Client: A tryptophan sits on a helix at the heart of this site. The target is the Myb-like domain of chicken Myb/SANT-like DNA-binding domain-containing protein 2, and the binder is a nanobody.

Target: SWTPAETNALIAVWGNERLVEARYQQLEGAGTVFGSKAPGPAMYERVSRALAELGYERTPSQCRERIKTLR

Starting binder: ELQLVESGGGLVQAGGSLTVSCAASGFSISNYNLGWSRQAPGKERELVAAINTTGATLYADTVKGRFTISRDNAKNTLYLQMNSLKPEDTAMYYCAAERYTLENDKLVTIQYWGQGTQVTVSG

Structure prediction before any mutation:
Amino acid sequence: SWTPAETNALIAVWGNERLVEARYQQLEGAGTVFGSKAPGPAMYERVSRALAELGYERTPSQCRERIKTLR
Amino acid sequence: ELQLVESGGGLVQAGGSLTVSCAASGFSISNYNLGWSRQAPGKERELVAAINTTGATLYADTVKGRFTISRDNAKNTLYLQMNSLKPEDTAMYYCAAERYTLENDKLVTIQYWGQGTQVTVSG
């Protein structure tokens, strides 16, 4: 299962990668900097890769499902 | 008090350059994604540029090649360098900071907005 340290790392990298994905969501509604469009599968590949650089081994699917449970 | 304060706006001639700044107080920007948005009279607010905690950037198509976003975590400040300014760039420019955290095992978004600084491009 996900430790607190892993979960915090996931949230940080997910937040970073949302910026990259949000370039296609520019000019979305007031109250958010980065938009709300559902991310494509490539975003979670980048998240998984970023976690691996931090020493956490999680697949893109595991990352997506974990974020889903936190939302 | 936690706040973002923009400065550096003003009147500038078309073709000119201007730097706007956004100083954060009461929190560190180091773990925040940062961005600049603008709103012209009669128009909706639009994202201009953003930069994440690792330095990756995003620009609106209308400003690519002319504007540069940067962050200085040591000075707790966000910048927007605006070059080759056009009258269409006239707007109120707002900075924002955003990060995600857990509260009661749920994802929560923490977000701050500044009051804005006016940029007016004549000519």

Consultant: That is target W14, touched by binder Y100 and L107 in CDR3. Every structure and binding outcome here comes from computation, with nothing measured. Numbering is sequential along each chain, not by antibody convention, and each variant builds on the best design so far, the template.

Client: What's the effect of Y100F, L102D, K106R and Q111L? Binder Y100 touches target W14, G15 and R18, L102 meets I11 and L70, K106 hydrogen-bonds to T69's backbone, and Q111 has no steady partner.

Consultant: Negative, strongly so in the prediction. No reliable pose emerges. Aspartate beside hydrophobic I11 and L70 is a plausible cause, though it isn't isolated.

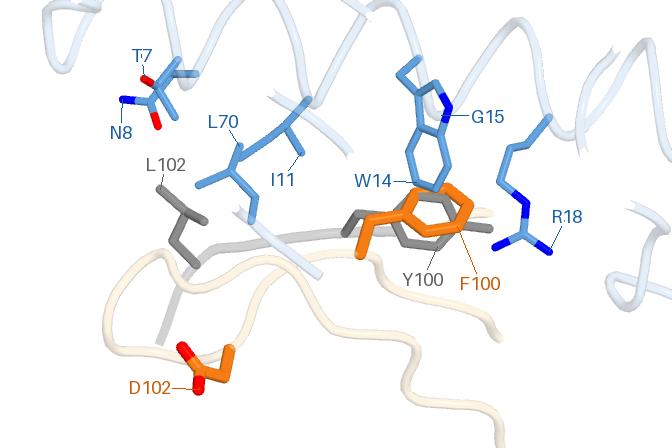
Y100F and L102D near target I11, W14, R18 and L70, with old side chains gray, new ones orange and target residues blue. Here and below, any dashes link polar atoms that lie close in one sampled model; some don't hold up in repeat predictions, and the text doesn't count them.

Client: How does binding shift, if at all, with L107T and Q111Y? Binder L107 nestles among target I11, W14, L70 and R71, pairing backbones with L70.

Consultant: Predicted binding shifts downward, and the placement is uncertain. Threonine may be too small and polar for that patch, but Q111Y could contribute.

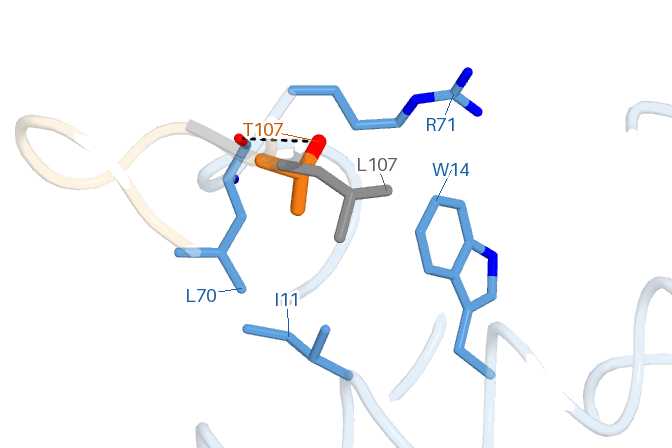
L107T beside target I11, W14, L70 and R71.

Client: Do I51M and D105F strengthen or weaken binding? The old residues only graze target L19 and L70, respectively.

Consultant: Neither; predicted binding stays about the same. Both replacements still only graze those partners, so they probably bury little extra surface.

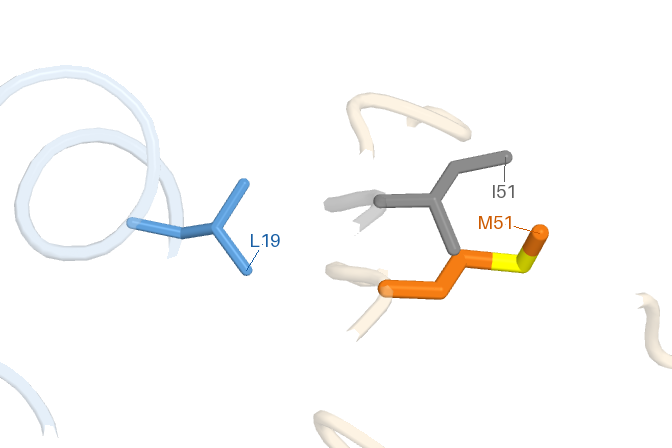
I51M beside target L19.

Client: Is L58A with Y100M tighter or looser than the template? Binder L58, in CDR2, rests on target A22 and R23, and Y100 hydrogen-bonds to R18.

Consultant: Neither; modelled affinity roughly matches. The binder repositions, with A58 meeting target Y24 and M100 against W14 and R18. Tyrosine's hydrogen bond seems dispensable.

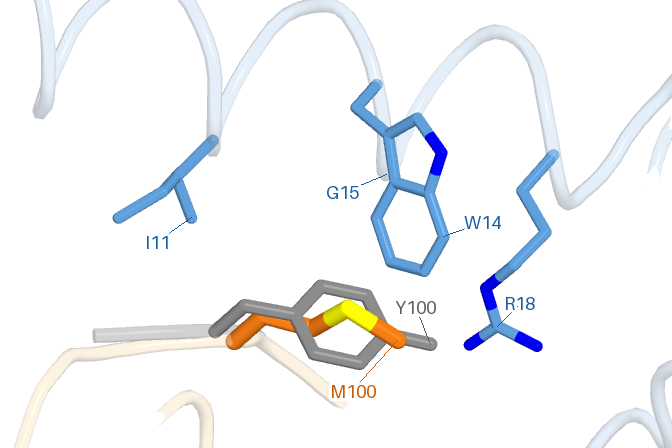
Y100M near target W14, G15 and R18.

Client: Say we engineer A56W into CDR2, where alanine skims target L19 and V20. Gain, loss, or no real change?

Consultant: No real change is predicted. The tryptophan reaches target V20 and R23, but binder N52 loses its hydrogen bond to target N16, perhaps cancelling the benefit.

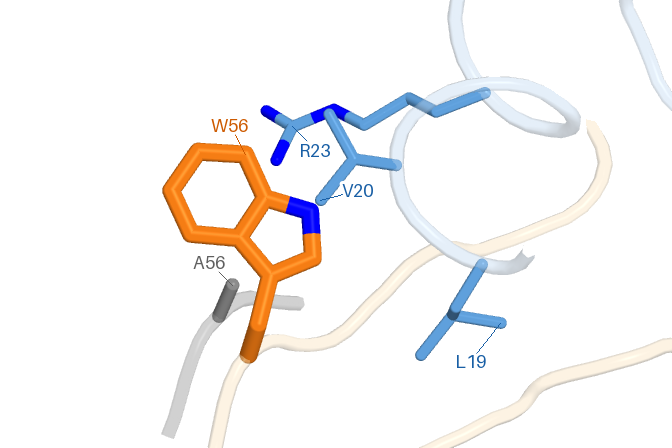
A56W beside target L19, V20 and R23.

Client: Quick sanity check on L58I and Y100F, at the contacts with target A22 and R23 and around W14: gain, loss, or wash?

Consultant: A predicted gain, and this becomes the template. Binder I58 keeps target R23, while F100 covers W14, G15 and R18 without the hydrogen bond. A purely nonpolar ring may suit that surface, though either mutation could be responsible.

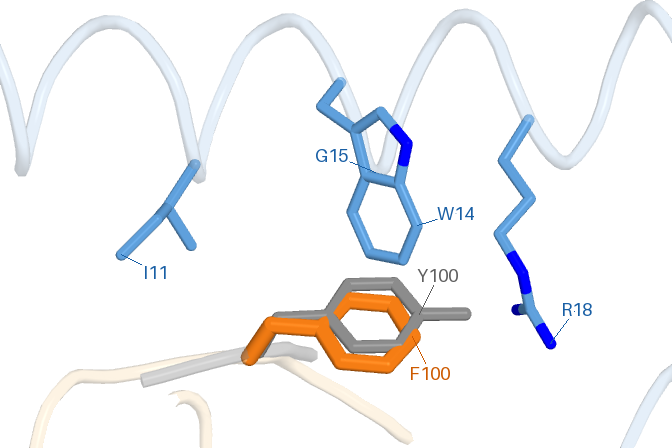
Y100F near target I11, W14, G15 and R18.

Client: What's the effect of A56W, L102N, K106R and Q111L? In this template, binder A56 brushes target V20, L102 touches T7, I11 and L70, K106 bonds to T69, and Q111 meets V33.

Consultant: Neutral, as computed. Binder W56 reaches target V20 and R23, and N102 hydrogen-bonds to N8 while keeping I11. Binder R106 and L111 make only glancing contact, so gains and losses may balance.

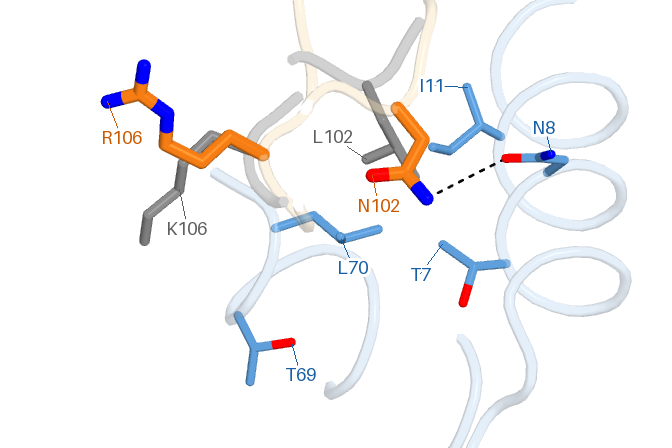
L102N and K106R near target N8, I11, T69 and L70.

Client: How does binding shift with N33I, A56T, F100Y and Q111L? Binder N33, in CDR1, bonds to target G15's backbone and touches L19; the others sit by V20, W14 and V33, respectively.

Consultant: Downward, in the prediction. Binder T56 meets target V20 and R23, and Y100 regains its R18 bond, but I33 touches G15 without bonding and L111 leaves V33. Those losses may matter, but no single cause stands out.

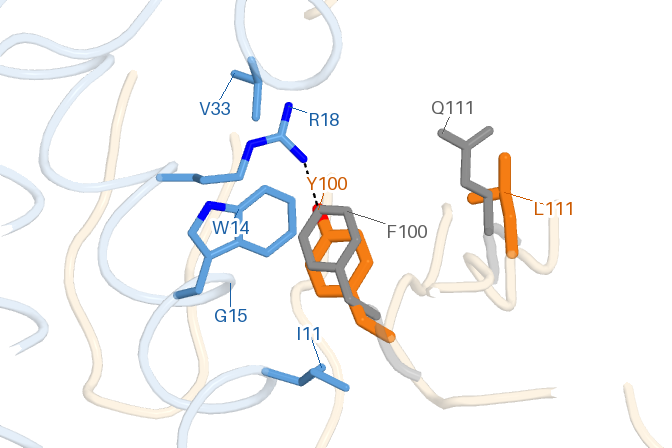
F100Y and Q111L with target W14, R18 and V33.

Client: Does L107E strengthen or weaken binding? The leucine still lies against target I11, W14, L70 and R71.

Consultant: It's predicted to weaken it greatly, leaving no dependable pose. This mutation stands alone, and the likely reason is the cost of burying a charge among hydrophobic side chains.

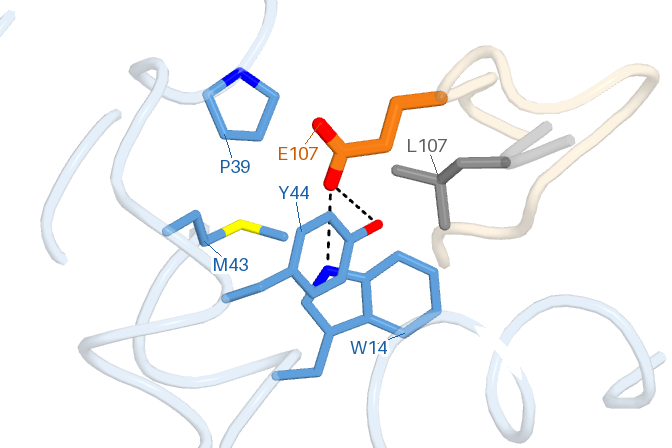
L107E, with the old binder overlaid on the new pose, near target W14, P39, M43 and Y44.

Client: Tighter or looser with L34M, L102M, D105I and Q111M? Binder L34 grazes target F34, L102 touches T7, I11 and L70, D105 forms a salt bridge with R66, and Q111 meets V33.

Consultant: Looser, as modelled. Binder M34 changes little and M111 adds target G31, but M102 loses L70 and I105 cannot pair with R66. Losing that bridge may be part of the cost.

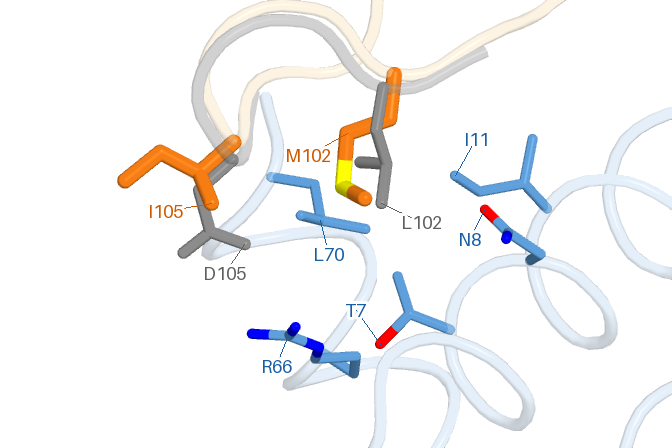
L102M and D105I near target T7, I11, R66 and L70.

Client: Say we introduce N33W, N52Y, T53L and L107W. The first three old residues hydrogen-bond to target G15 or N16, and the leucine sits against W14. Gain, loss, or no real change?

Consultant: A large predicted loss, with no trustworthy arrangement to inspect. Bulkier side chains could crowd the helix while removing hydrogen bonds, but their effects can't be separated.

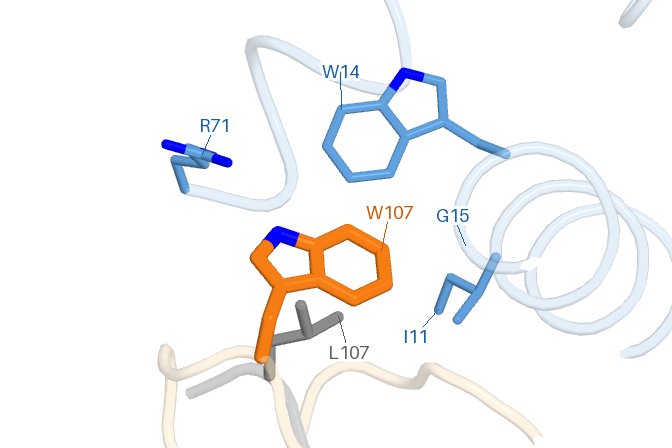
L107W, with the old binder overlaid on the new pose, near target I11, W14, G15 and R71.

Client: Quick check on T54L, where the CDR2 threonine just brushes target N16: gain, loss, or wash?

Consultant: A predicted wash. Leucine makes fuller contact with N16, but a greasy side chain probably earns little against a polar amide.

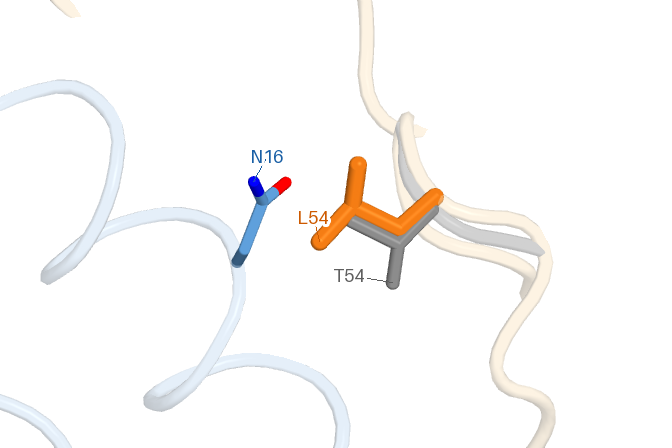
T54L beside target N16.

Client: What's the effect of E98L? This CDR3 glutamate forms a salt bridge with target R18 and touches V33 and F34.

Consultant: Negative, by a wide predicted margin. The binder finds no convincing position. Leucine cannot balance arginine's charge, which suggests that the pairing matters.

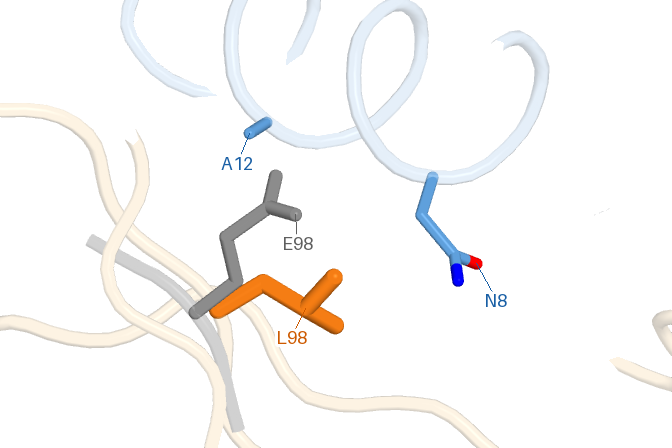
E98L, with the old binder overlaid on the new pose, near target N8 and A12.

Client: How does binding shift with N33I, L102N, K106R and T109R? Binder N33 and K106 bond to target G15 and T69, L102 touches T7, I11 and L70, and T109 has no steady partner.

Consultant: Predicted binding shifts upward, and all four mutations enter the template. Binder I33 touches target G15 and F34, N102 keeps T7 and I11, R106 skims L70, and R109 sits near the like charge of R18. These contacts don't explain the gain.

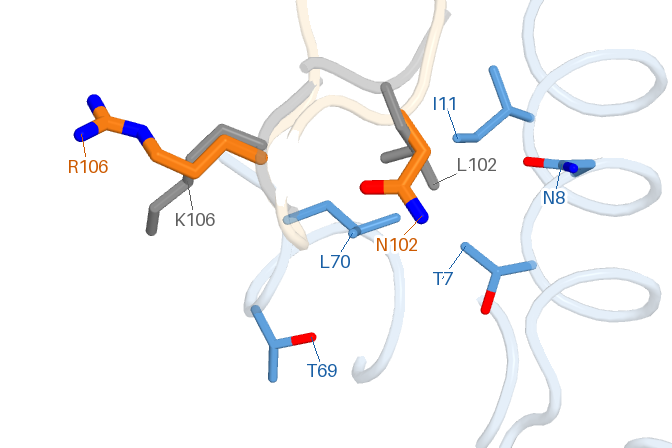
L102N and K106R near target T7, I11, T69 and L70.

Client: On this template, does A56W strengthen or weaken binding? The alanine lightly contacts target L19, V20 and R23.

Consultant: It's predicted to weaken it. Tryptophan again reaches V20 and R23, but binder T57 loses its backbone bond to target R23, and I33 leaves target F34. The bulk seems to trade away other contacts, evenly before and at a cost here.

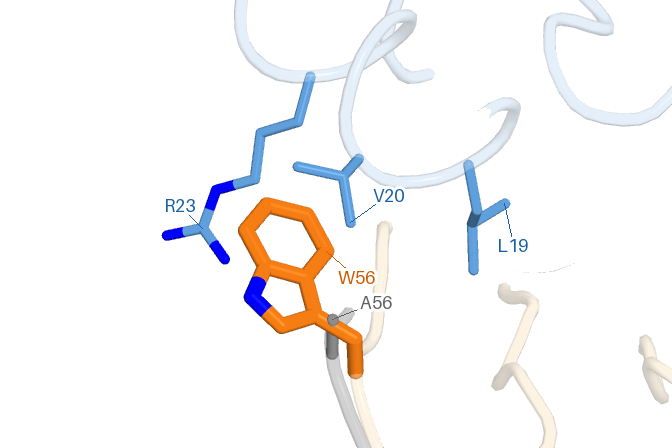
A56W with target L19, V20 and R23.

Client: Is R109W tighter or looser? That CDR3 arginine lies close to target R18.

Consultant: Tighter, by prediction, so it joins the template. Binder W109 lies against target V33 and F34, and the pose moves, bringing binder I33 onto N16 and L19. Relieving repulsion and covering a hydrophobic loop probably both help.

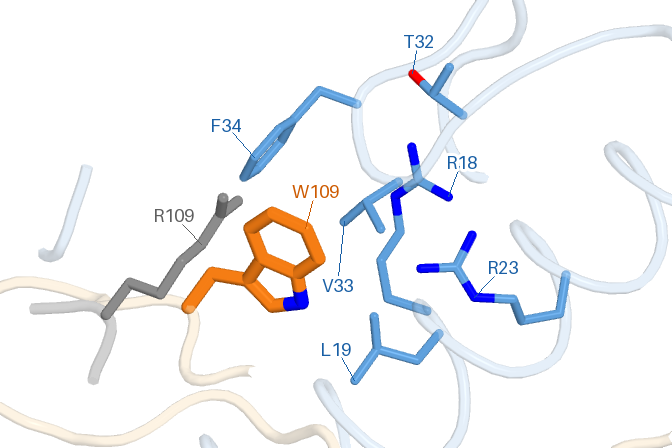
R109W near target R18, V33 and F34.

Client: Say we add T101F and D105Q. Binder T101 grazes target I11, while D105 pairs with R66 and touches L70. Gain, loss, or no real change?

Consultant: A large computed loss, without a settled pose. Glutamine gives up the charge that complements R66, a plausible cause, although the new phenylalanine might also interfere.

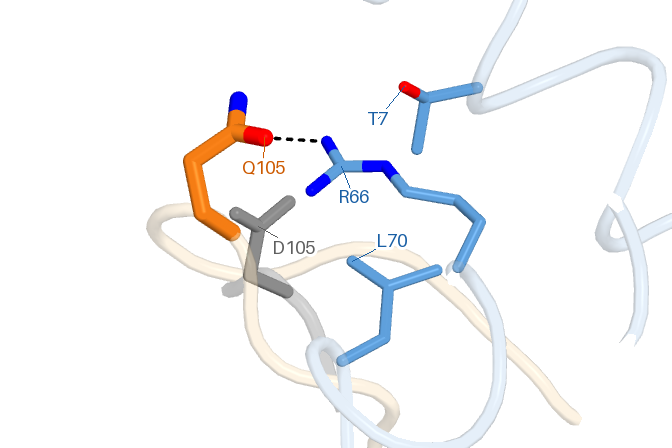
D105Q near target T7, R66 and L70.

Client: Quick check on I33N, Y59F, N102M and D105W: gain, loss, or wash? Binder I33 covers target N16, L19 and V20, Y59 skims L27, N102 bonds to N8, and D105 pairs with R66.

Consultant: A heavy predicted loss, and the new contacts can't be read reliably. Removing polar links to N8 and R66 may contribute, as may losing isoleucine's hydrophobic contact.

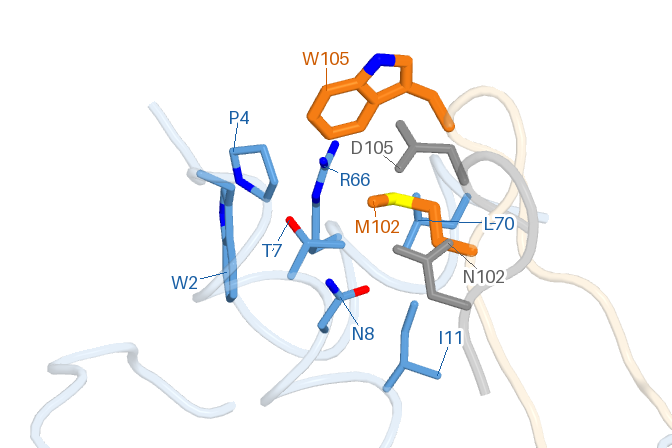
D105W and N102M near target N8, I11, R66 and L70.

Client: Which design comes out best?

Consultant: The one carrying N33I, L58I, Y100F, L102N, K106R and T109W relative to the start. Its predicted binding is far better, with moderate confidence in the interface.

Final binder: ELQLVESGGGLVQAGGSLTVSCAASGFSISNYILGWSRQAPGKERELVAAINTTGATIYADTVKGRFTISRDNAKNTLYLQMNSLKPEDTAMYYCAAERFTNENDRLVWIQYWGQGTQVTVSG

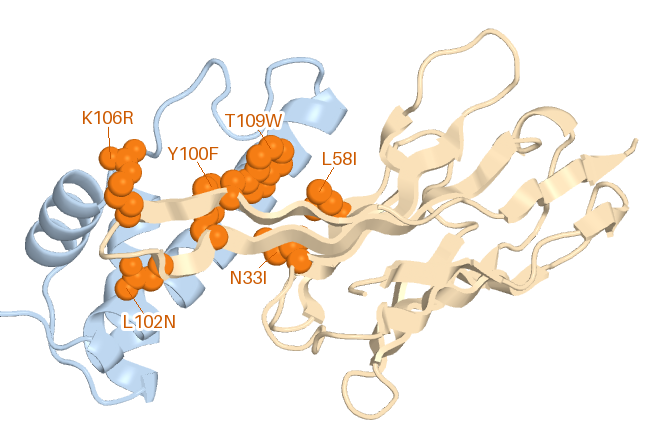
The final complex, with the target pale blue, the binder pale orange and side chains that differ from the start as orange spheres.

Client: So what does this target want from a binder?

Consultant: The predictions favor hydrophobic contacts flanked by acidic residues. Single mutations give the clearest support to binder L107 against target I11, W14 and L70, to W109 over V33 and F34, and to E98 facing an arginine, R18 earlier and R23 in the final pose.

Combined mutations suggest, less firmly, binder F100 on target W14, D105 opposite R66, and a neutral amide at 102 near N8. Binder isoleucines 33 and 58 cover the helical stretch from target N16 to L27, while binder N52 and T53 hold N16.

The predictions argue against a charge at binder 107, and possibly against threonine or tryptophan there. They also discourage removing the acid at 98, and probably at 105 once its salt bridge forms. Extra bulk at 54 or 56 adds contacts without improving predicted binding.